# Antibody Fv design against a DNA polymerase beta-like N-terminal domain-containing protein

The target is a DNA polymerase beta-like N-terminal domain-containing protein from a Dehalococcoidia bacterium.

Target sequence: MVSNKEIAELFDSMASLLEIKGDSIFKIRAYRRAARIIEQLPTPLEQAIKDGVNLMSIPGIGKAISNKIEEMVSTGKVATYERLKGELSPRNL

Starting Fv, with its heavy chain (HC) and light chain (LC) each numbered sequentially: VH: QVQLQQPGAELVKPGASVKMSCKASGYTFTRNRMTWVKQRPGQGLEWIGDIYPKSGDTNYNEKFKSKATLTVDTSSSTAYMQLRSLTSEDSAVYYCARTSTRGFSSGGAMAYWGQGTSVTVSS VL: DIVLTQSPVSLAVSLGQRATISCRASESVRWLMYDALYWYQQKPGQAPKLLIYRASNLASGIPARFSGSGSRTDFTLTIHPVEADDVATYYCQQNGRLPYTFGGGTKLEIK

Co-folded model of the target and the binder:
Amino acid sequence: MVSNKEIAELFDSMASLLEIKGDSIFKIRAYRRAARIIEQLPTPLEQAIKDGVNLMSIPGIGKAISNKIEEMVSTGKVATYERLKGELSPRNL
Amino acid sequence: QVQLQQPGAELVKPGASVKMSCKASGYTFTRNRMTWVKQRPGQGLEWIGDIYPKSGDTNYNEKFKSKATLTVDTSSSTAYMQLRSLTSEDSAVYYCARTSTRGFSSGGAMAYWGQGTSVTVSS
Amino acid sequence: DIVLTQSPVSLAVSLGQRATISCRASESVRWLMYDALYWYQQKPGQAPKLLIYRASNLASGIPARFSGSGSRTDFTLTIHPVEADDVATYYCQQNGRLPYTFGGGTKLEIK
């Protein structure tokens, strides 16, 4: 079972990689905010997805974040993160 | 029951293109990445790339980016790989593979494989 | 690209004994909170078969005599006790960083 901590780590890691790349502060903050929201959720997101919960009903979780959560849960990887990680130096990981 | 059906063999001429199929059944095609792997005779495995059928999003090994094109037809639950400008180096078995049903728990492990398409490039 | 170096290239092991196969990565294969390292078995004329996922987890339907261990850059596949059905080539694979890569393979034979 994937934990909310693991899902939150994805968004924190994406934010960190974007900081290294020098990307938009607004995008970085959105991913950081999503990580904090996810860590504090009372119900595991994997279970919520199984139960048919619309993730966008969670305050602070928009369509882009929701799609990434679903992709991670269903496939085990998130393509945006894979490409971002591959573009940057491994020593910064 | 998960099945990935690939044609068994393709004989093609140098310089031509070939488009091979991987027909999926027994699972939700659109929510599982399809991966393509090359194996030359008597040699190891090479990752070519993958495609997420829901979005059409692809990742390619740069080595194959000018050689291979990955597509899907969601209405027929079929993934395709086209190889262009064929040379003898492209003679190999090509596998399609899909992640386990518990995608995150496996970390994207390739639990289901087709039996491979043997491509022979000869004059 | 992360290079996976397997050793030995081949080995011969008596029935009932232990086989140990090493996979060393040129860089960490860590993906978030787990090691993205996988082991596959391949017999001649067949597709690869998943044995171990995320370094140490046994895949569905795989006998408990297969086990994986290691972390970050150094990984081991252990087969104990070795049986005749285990004659095959074994590959490690990483999906922690694009492009995903395989090790060169280790051929196991019965001596």

All structures and outcomes here are predicted rather than measured, and real binding may differ.

1. The HC Gly103 to Trp variant is predicted to bind far worse than the starting design. In CDR-H3, this glycine grazes target Val73, Ser74, Thr75 and Gly76, where a helix ends in a loop. With tryptophan, the Fv has no reliable placement, probably because the large ring lacks room or the CDR needs glycine's flexibility. Glycine stays.

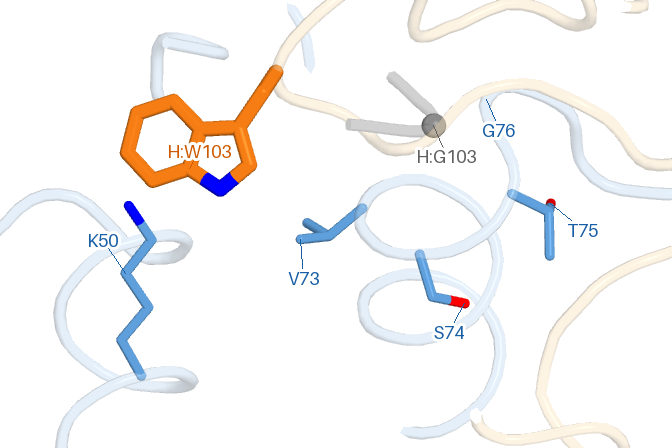
HC Gly103 to Trp is overlaid on the earlier pose, with the old residue gray, the new one orange, and target Lys50 and Val73 through Gly76 blue. These views use one predicted model apiece and draw its polar contacts as dashes; some don't hold up in repeat predictions, and the text doesn't count them.

2. Following HC Ala111 to Glu, predicted affinity increases over the starting design. Neither residue at this CDR-H3 position makes a lasting contact with the target, so the contacts do not explain the gain. An effect on loop shape or overall charge is possible. The change is carried forward.

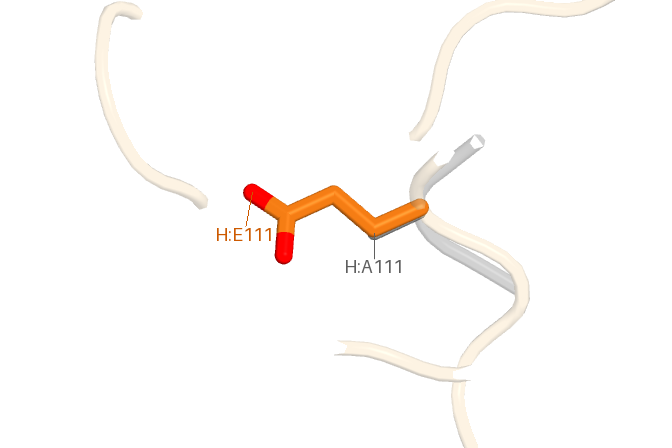
HC Ala111 to Glu is shown, with no target residue near enough to draw.

3. Grafting HC Asp57 to Ser onto the best design so far greatly loosens its modelled grip. The CDR-H2 aspartate forms a salt bridge with target Arg83, while the serine variant cannot be placed with confidence. A neutral hydroxyl cannot balance arginine's charge, which suggests that this pairing anchors the loop. Aspartate stays.

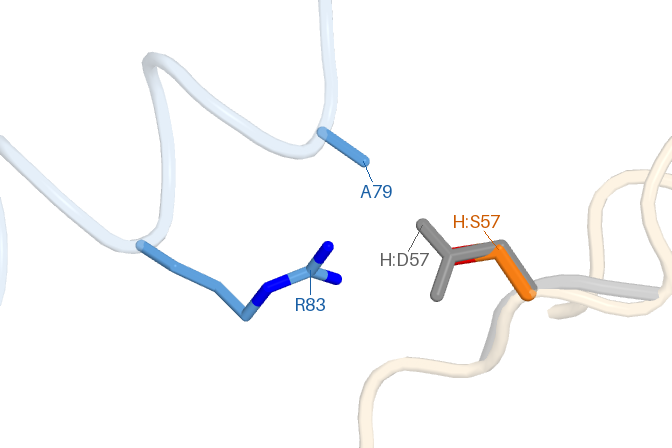
HC Asp57 to Ser is overlaid on the earlier pose beside target Ala79 and Arg83.

4. The variant combining HC Gly103 to Ile and LC Leu98 to Met is expected to bind far worse than the best design so far. The CDR-L3 leucine rests against target Glu82 and Arg83, and after the changes no dependable pose emerges. Branched isoleucine may crowd the helix end near target Val73, though methionine could also contribute. Both changes are dropped.

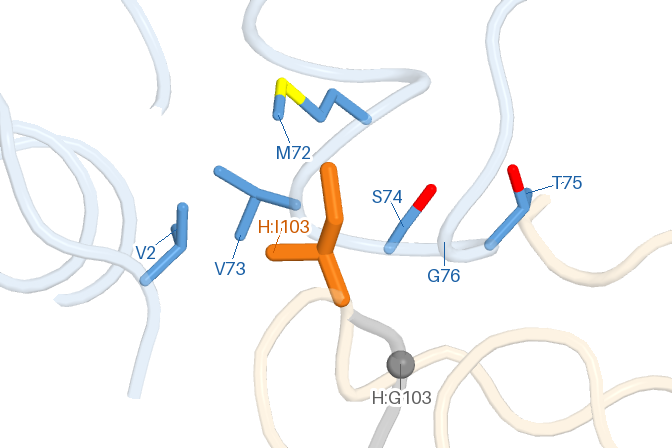
HC Gly103 to Ile is overlaid on the earlier pose near target Val2 and Met72 through Gly76.

5. After HC Gly108 to Lys, computed affinity falls far below that of the best design so far. This CDR-H3 glycine brushes target Thr75 and Gly76, and replacing it leaves the pose uncertain. A long, positive side chain may distort the loop or be repelled by nearby target Lys77. Glycine is retained.

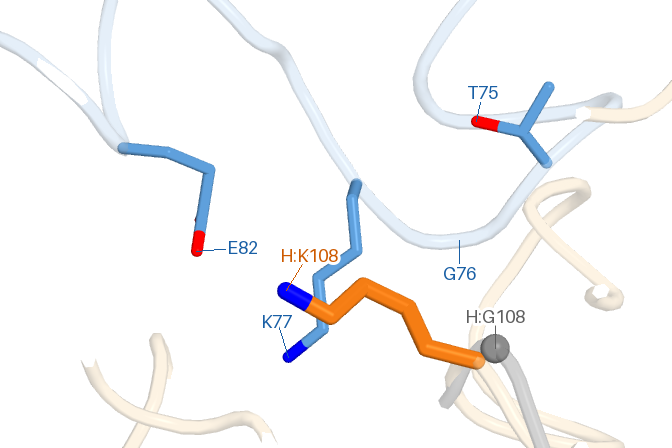
HC Gly108 to Lys is overlaid on the earlier pose near target Thr75, Gly76, Lys77 and Glu82.

6. Adding HC Gly103 to Ala and LC Gly96 to Lys to the best design so far sharply weakens its predicted grip. LC Gly96, in CDR-L3, hydrogen bonds through its backbone to target Lys85, whereas the variant has no trustworthy pose. The new lysine may repel that residue, or even a methyl group may be too much at HC 103. The effects cannot be separated, and both glycines stay.

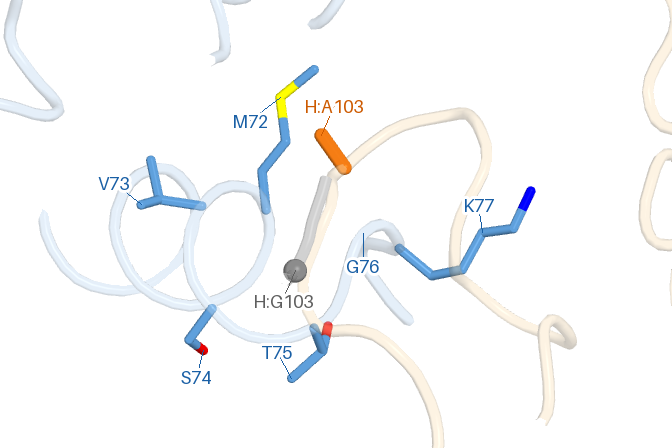
HC Gly103 to Ala is overlaid on the earlier pose beside target Met72 through Lys77.

7. The LC Met33 to Ser variant is predicted to bind better than the best design so far. The CDR-L1 methionine lies against target Glu6 and Glu9, while serine hydrogen bonds to target Glu6. A small polar group plausibly suits this acidic helix face better than a long hydrophobic one. Serine is carried forward.

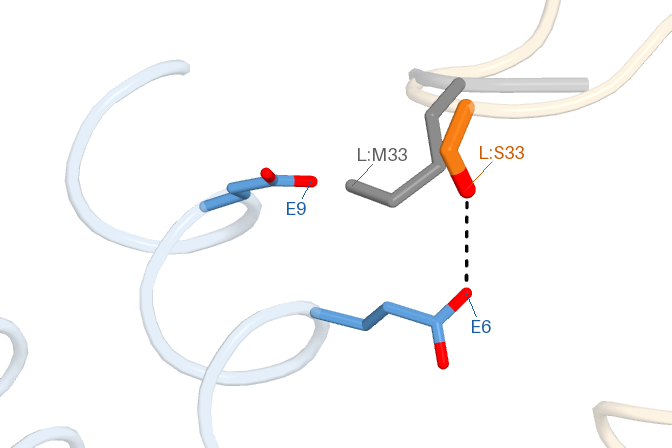
LC Met33 to Ser is shown with target Glu6 and Glu9.

8. With HC Arg33 to Glu and HC Ser105 to Ala, expected affinity drops steeply from the best design so far. The CDR-H1 arginine forms a salt bridge with target Glu71 and leans on target Thr75, and the CDR-H3 serine hydrogen bonds to the backbone of target Met1. The variant cannot be positioned reliably. Repulsion between the glutamates is a likely cause, although losing the hydroxyl may matter too. Neither change is kept.

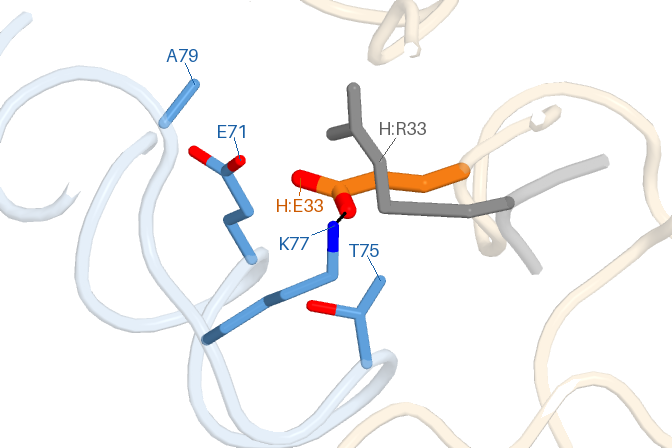
HC Arg33 to Glu is shown with target Glu71, Thr75, Lys77 and Ala79.

9. Grafting HC Asn32 to Ser and HC Thr58 to Ala onto the best design so far improves its modelled grip. In CDR-H1, asparagine skims target Ser74 and Thr75, and serine only the latter. HC 58, in CDR-H2, stays in marginal contact with target Arg83. Nearby, HC Arg33 gains a hydrogen bond to target Thr75 and HC Asn59 settles against target Arg83, while HC Tyr52 loses its bond to target Ser74. The smaller residues may let their neighbours fit better, and both are kept.

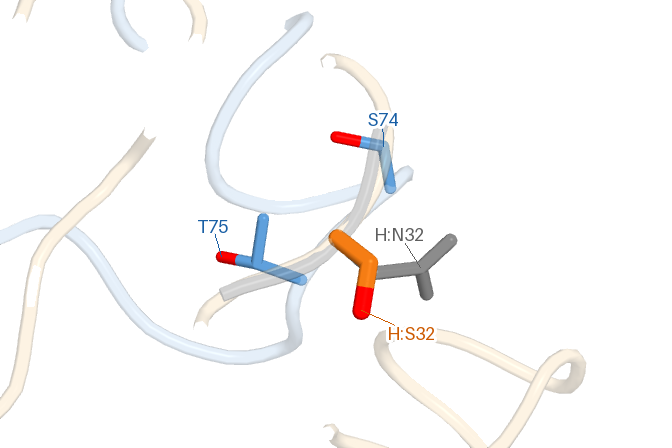
HC Asn32 to Ser is shown with target Ser74 and Thr75.

10. The HC Arg31 to Lys variant is predicted to bind about as well as the best design so far. Both CDR-H1 residues only graze target Ser74 and Thr75, and their shared charge and flexibility probably make them interchangeable here. Arginine stays.

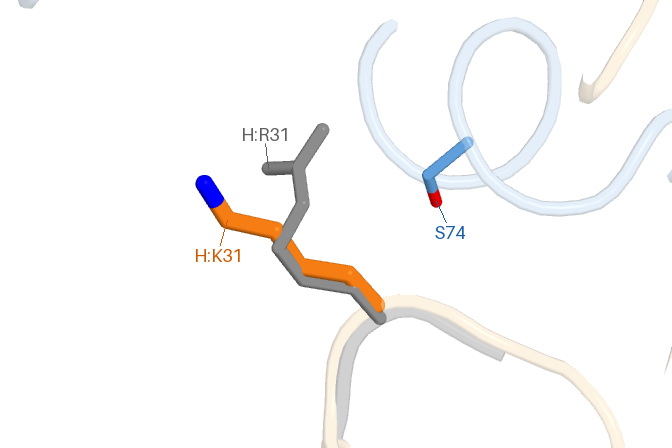
HC Arg31 to Lys is shown with target Ser74.

11. Following HC Gly103 to Gln and HC Gly107 to His, computed affinity decreases greatly relative to the best design so far. Together these CDR-H3 glycines lightly touch target Val73 through Lys77, but neither replacement holds a contact. HC Arg33 loses hydrogen bonds to target Thr75 and Lys77 and gains a salt bridge with target Glu82. The added bulk seems to shift the Fv on the target, and both changes are discarded.

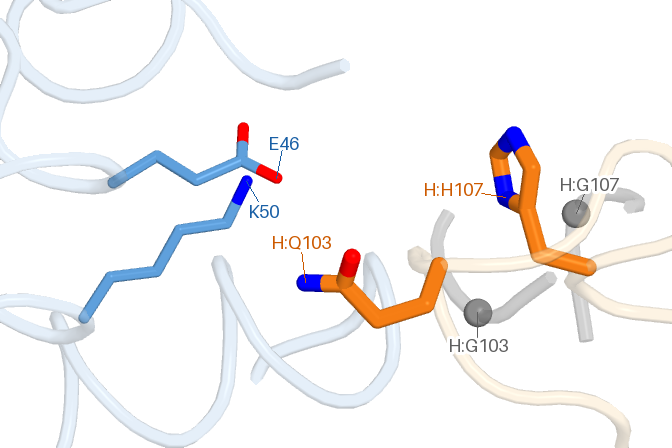
HC Gly103 to Gln and HC Gly107 to His are shown near target Glu46 and Lys50, with the old binder overlaid on the new pose.

12. Introducing HC Arg31 to His into the best design so far greatly loosens its expected grip. Arginine makes only glancing contact with target Ser74 and Thr75, which does not explain why the variant lacks a credible pose. Since lysine is tolerated, the position may need a positive charge or a flexible chain. Arginine is retained.

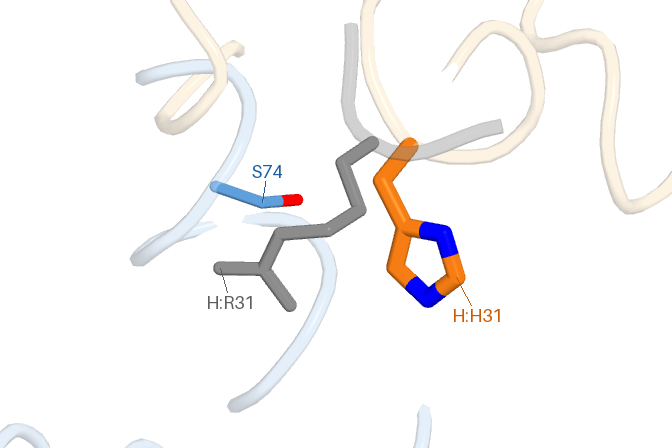
HC Arg31 to His is overlaid on the earlier pose beside target Ser74.

13. The variant with HC Ala58 to Thr and LC Trp31 to Tyr is predicted to bind worse than the best design so far. In CDR-L1, tyrosine keeps tryptophan's packing against target Lys77, Tyr81 and Glu82. However, it loses target Met72 and trades a hydrogen bond to target Glu82 for one to the backbone of target Val78. The restored threonine bonds through its backbone to target Arg83, while HC Asn59 stops packing there. The smaller ring may fill its site less well, but either change could be responsible. Neither is kept.

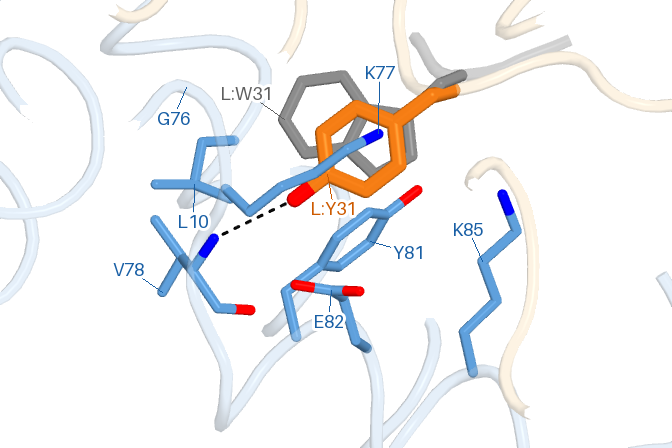
LC Trp31 to Tyr is shown among target residues including Lys77, Val78, Tyr81 and Glu82.

14. After HC Arg33 to Lys and HC Asn59 to Glu, modelled affinity decreases from the best design so far. Lysine keeps the salt bridge with target Glu71 but loses the hydrogen bonds to target Thr75 and Lys77. In CDR-H2, glutamate replaces a hydrogen bond to target Arg83 with a salt bridge, while LC Arg97 and LC Leu98 lose packing against target Lys85 and Arg83, respectively. The extra charge pair may come at the cost of the surrounding fit. Both changes are dropped.

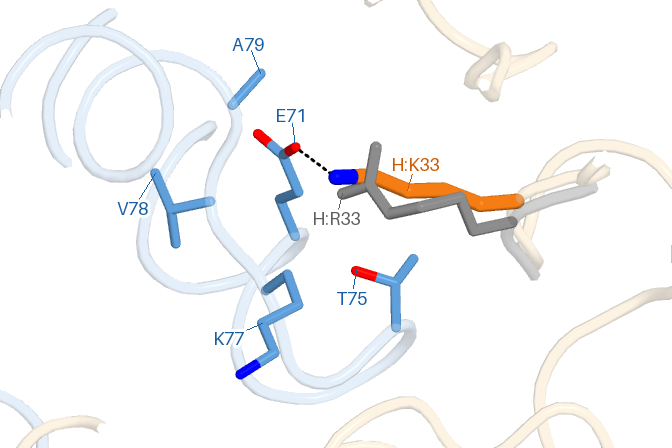
HC Arg33 to Lys is shown with target Glu71, Thr75 and Lys77 through Ala79.

15. Grafting LC Glu27 to Pro and LC Tyr34 to Asp onto the best design so far severely weakens its predicted grip. Both lie in CDR-L1, where position 27 has no stable target contact before or after. Tyrosine hydrogen bonds to target Lys77, but aspartate does not, despite its complementary charge. HC Phe104 also loses its backbone bond to target Val73. Aspartate may be too short, or proline may reshape the loop. Neither is kept.

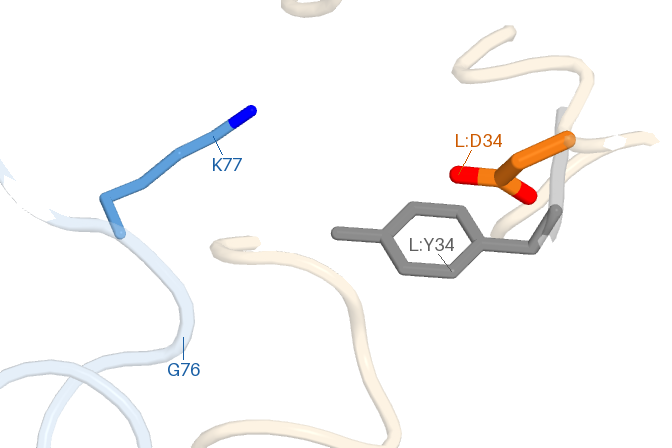
LC Tyr34 to Asp is shown with target Gly76 and Lys77.

16. The variant with HC Arg33 to Ser and HC Pro53 to Thr is expected to bind better than the best design so far. Serine still rests on target Thr75 but gives up arginine's hydrogen bonds and its salt bridge with target Glu71. HC 53, in CDR-H2, has no persistent target contact either way. A backbone bond to target Lys77 appears at HC Gly107 and disappears at LC Asn95, and LC Ser33 loses its bond to target Glu6. These contacts do not readily explain the gain, which may come from more relaxed loops. Both changes are kept.

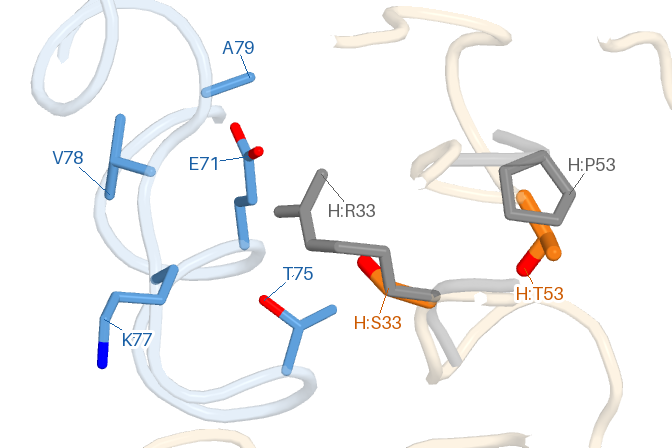
HC Arg33 to Ser and HC Pro53 to Thr are shown with target Glu71, Thr75 and Lys77 through Ala79.

The best design overall is variant 16, predicted to bind far better than the start. It carries HC Asn32 to Ser, HC Arg33 to Ser, HC Pro53 to Thr, HC Thr58 to Ala, HC Ala111 to Glu and LC Met33 to Ser.

Final sequence: VH: QVQLQQPGAELVKPGASVKMSCKASGYTFTRSSMTWVKQRPGQGLEWIGDIYTKSGDANYNEKFKSKATLTVDTSSSTAYMQLRSLTSEDSAVYYCARTSTRGFSSGGAMEYWGQGTSVTVSS VL: DIVLTQSPVSLAVSLGQRATISCRASESVRWLSYDALYWYQQKPGQAPKLLIYRASNLASGIPARFSGSGSRTDFTLTIHPVEADDVATYYCQQNGRLPYTFGGGTKLEIK

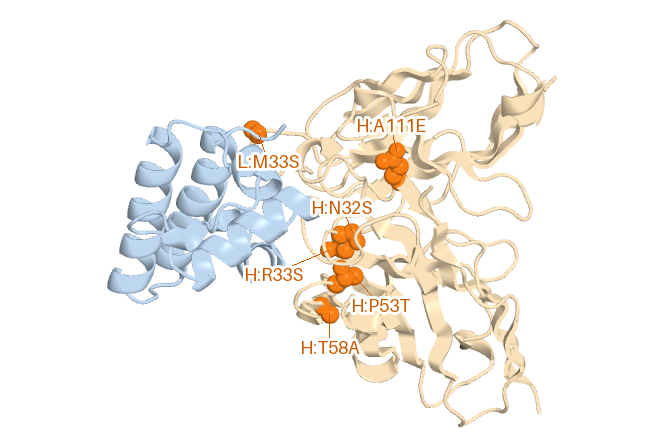
The final complex is shown with the target pale blue, the binder pale orange, and side chains that differ from the start as orange spheres.

The predictions favor a binder that offers polar partners to the target's charged residues. HC Asp57 and HC Asn59 engage target Arg83, HC Lys54 pairs with target Glu70, LC Tyr34 and LC Asn95 bond to target Lys77, and LC Trp31 and LC Tyr100 bond to target Glu82. Of these, only the acid at HC 57 is tested alone. Aromatic and hydrophobic side chains supply the packing, notably HC Tyr52, HC Phe104, LC Trp31, LC Leu32 and LC Leu98.

Around this core, the predictions favor glycine at HC 103 and HC 108, arginine or lysine at HC 31, glutamate at HC 111, and serine at LC 33 facing the acidic helix. Small residues at HC 32, 33 and 58 and threonine at HC 53 are supported only through paired changes, and the salt bridge to target Glu71 appears dispensable. The predictions disfavor bulk where CDR-H3 passes target Val73 through Lys77 and, less certainly, like charges facing target Glu71 or Lys85.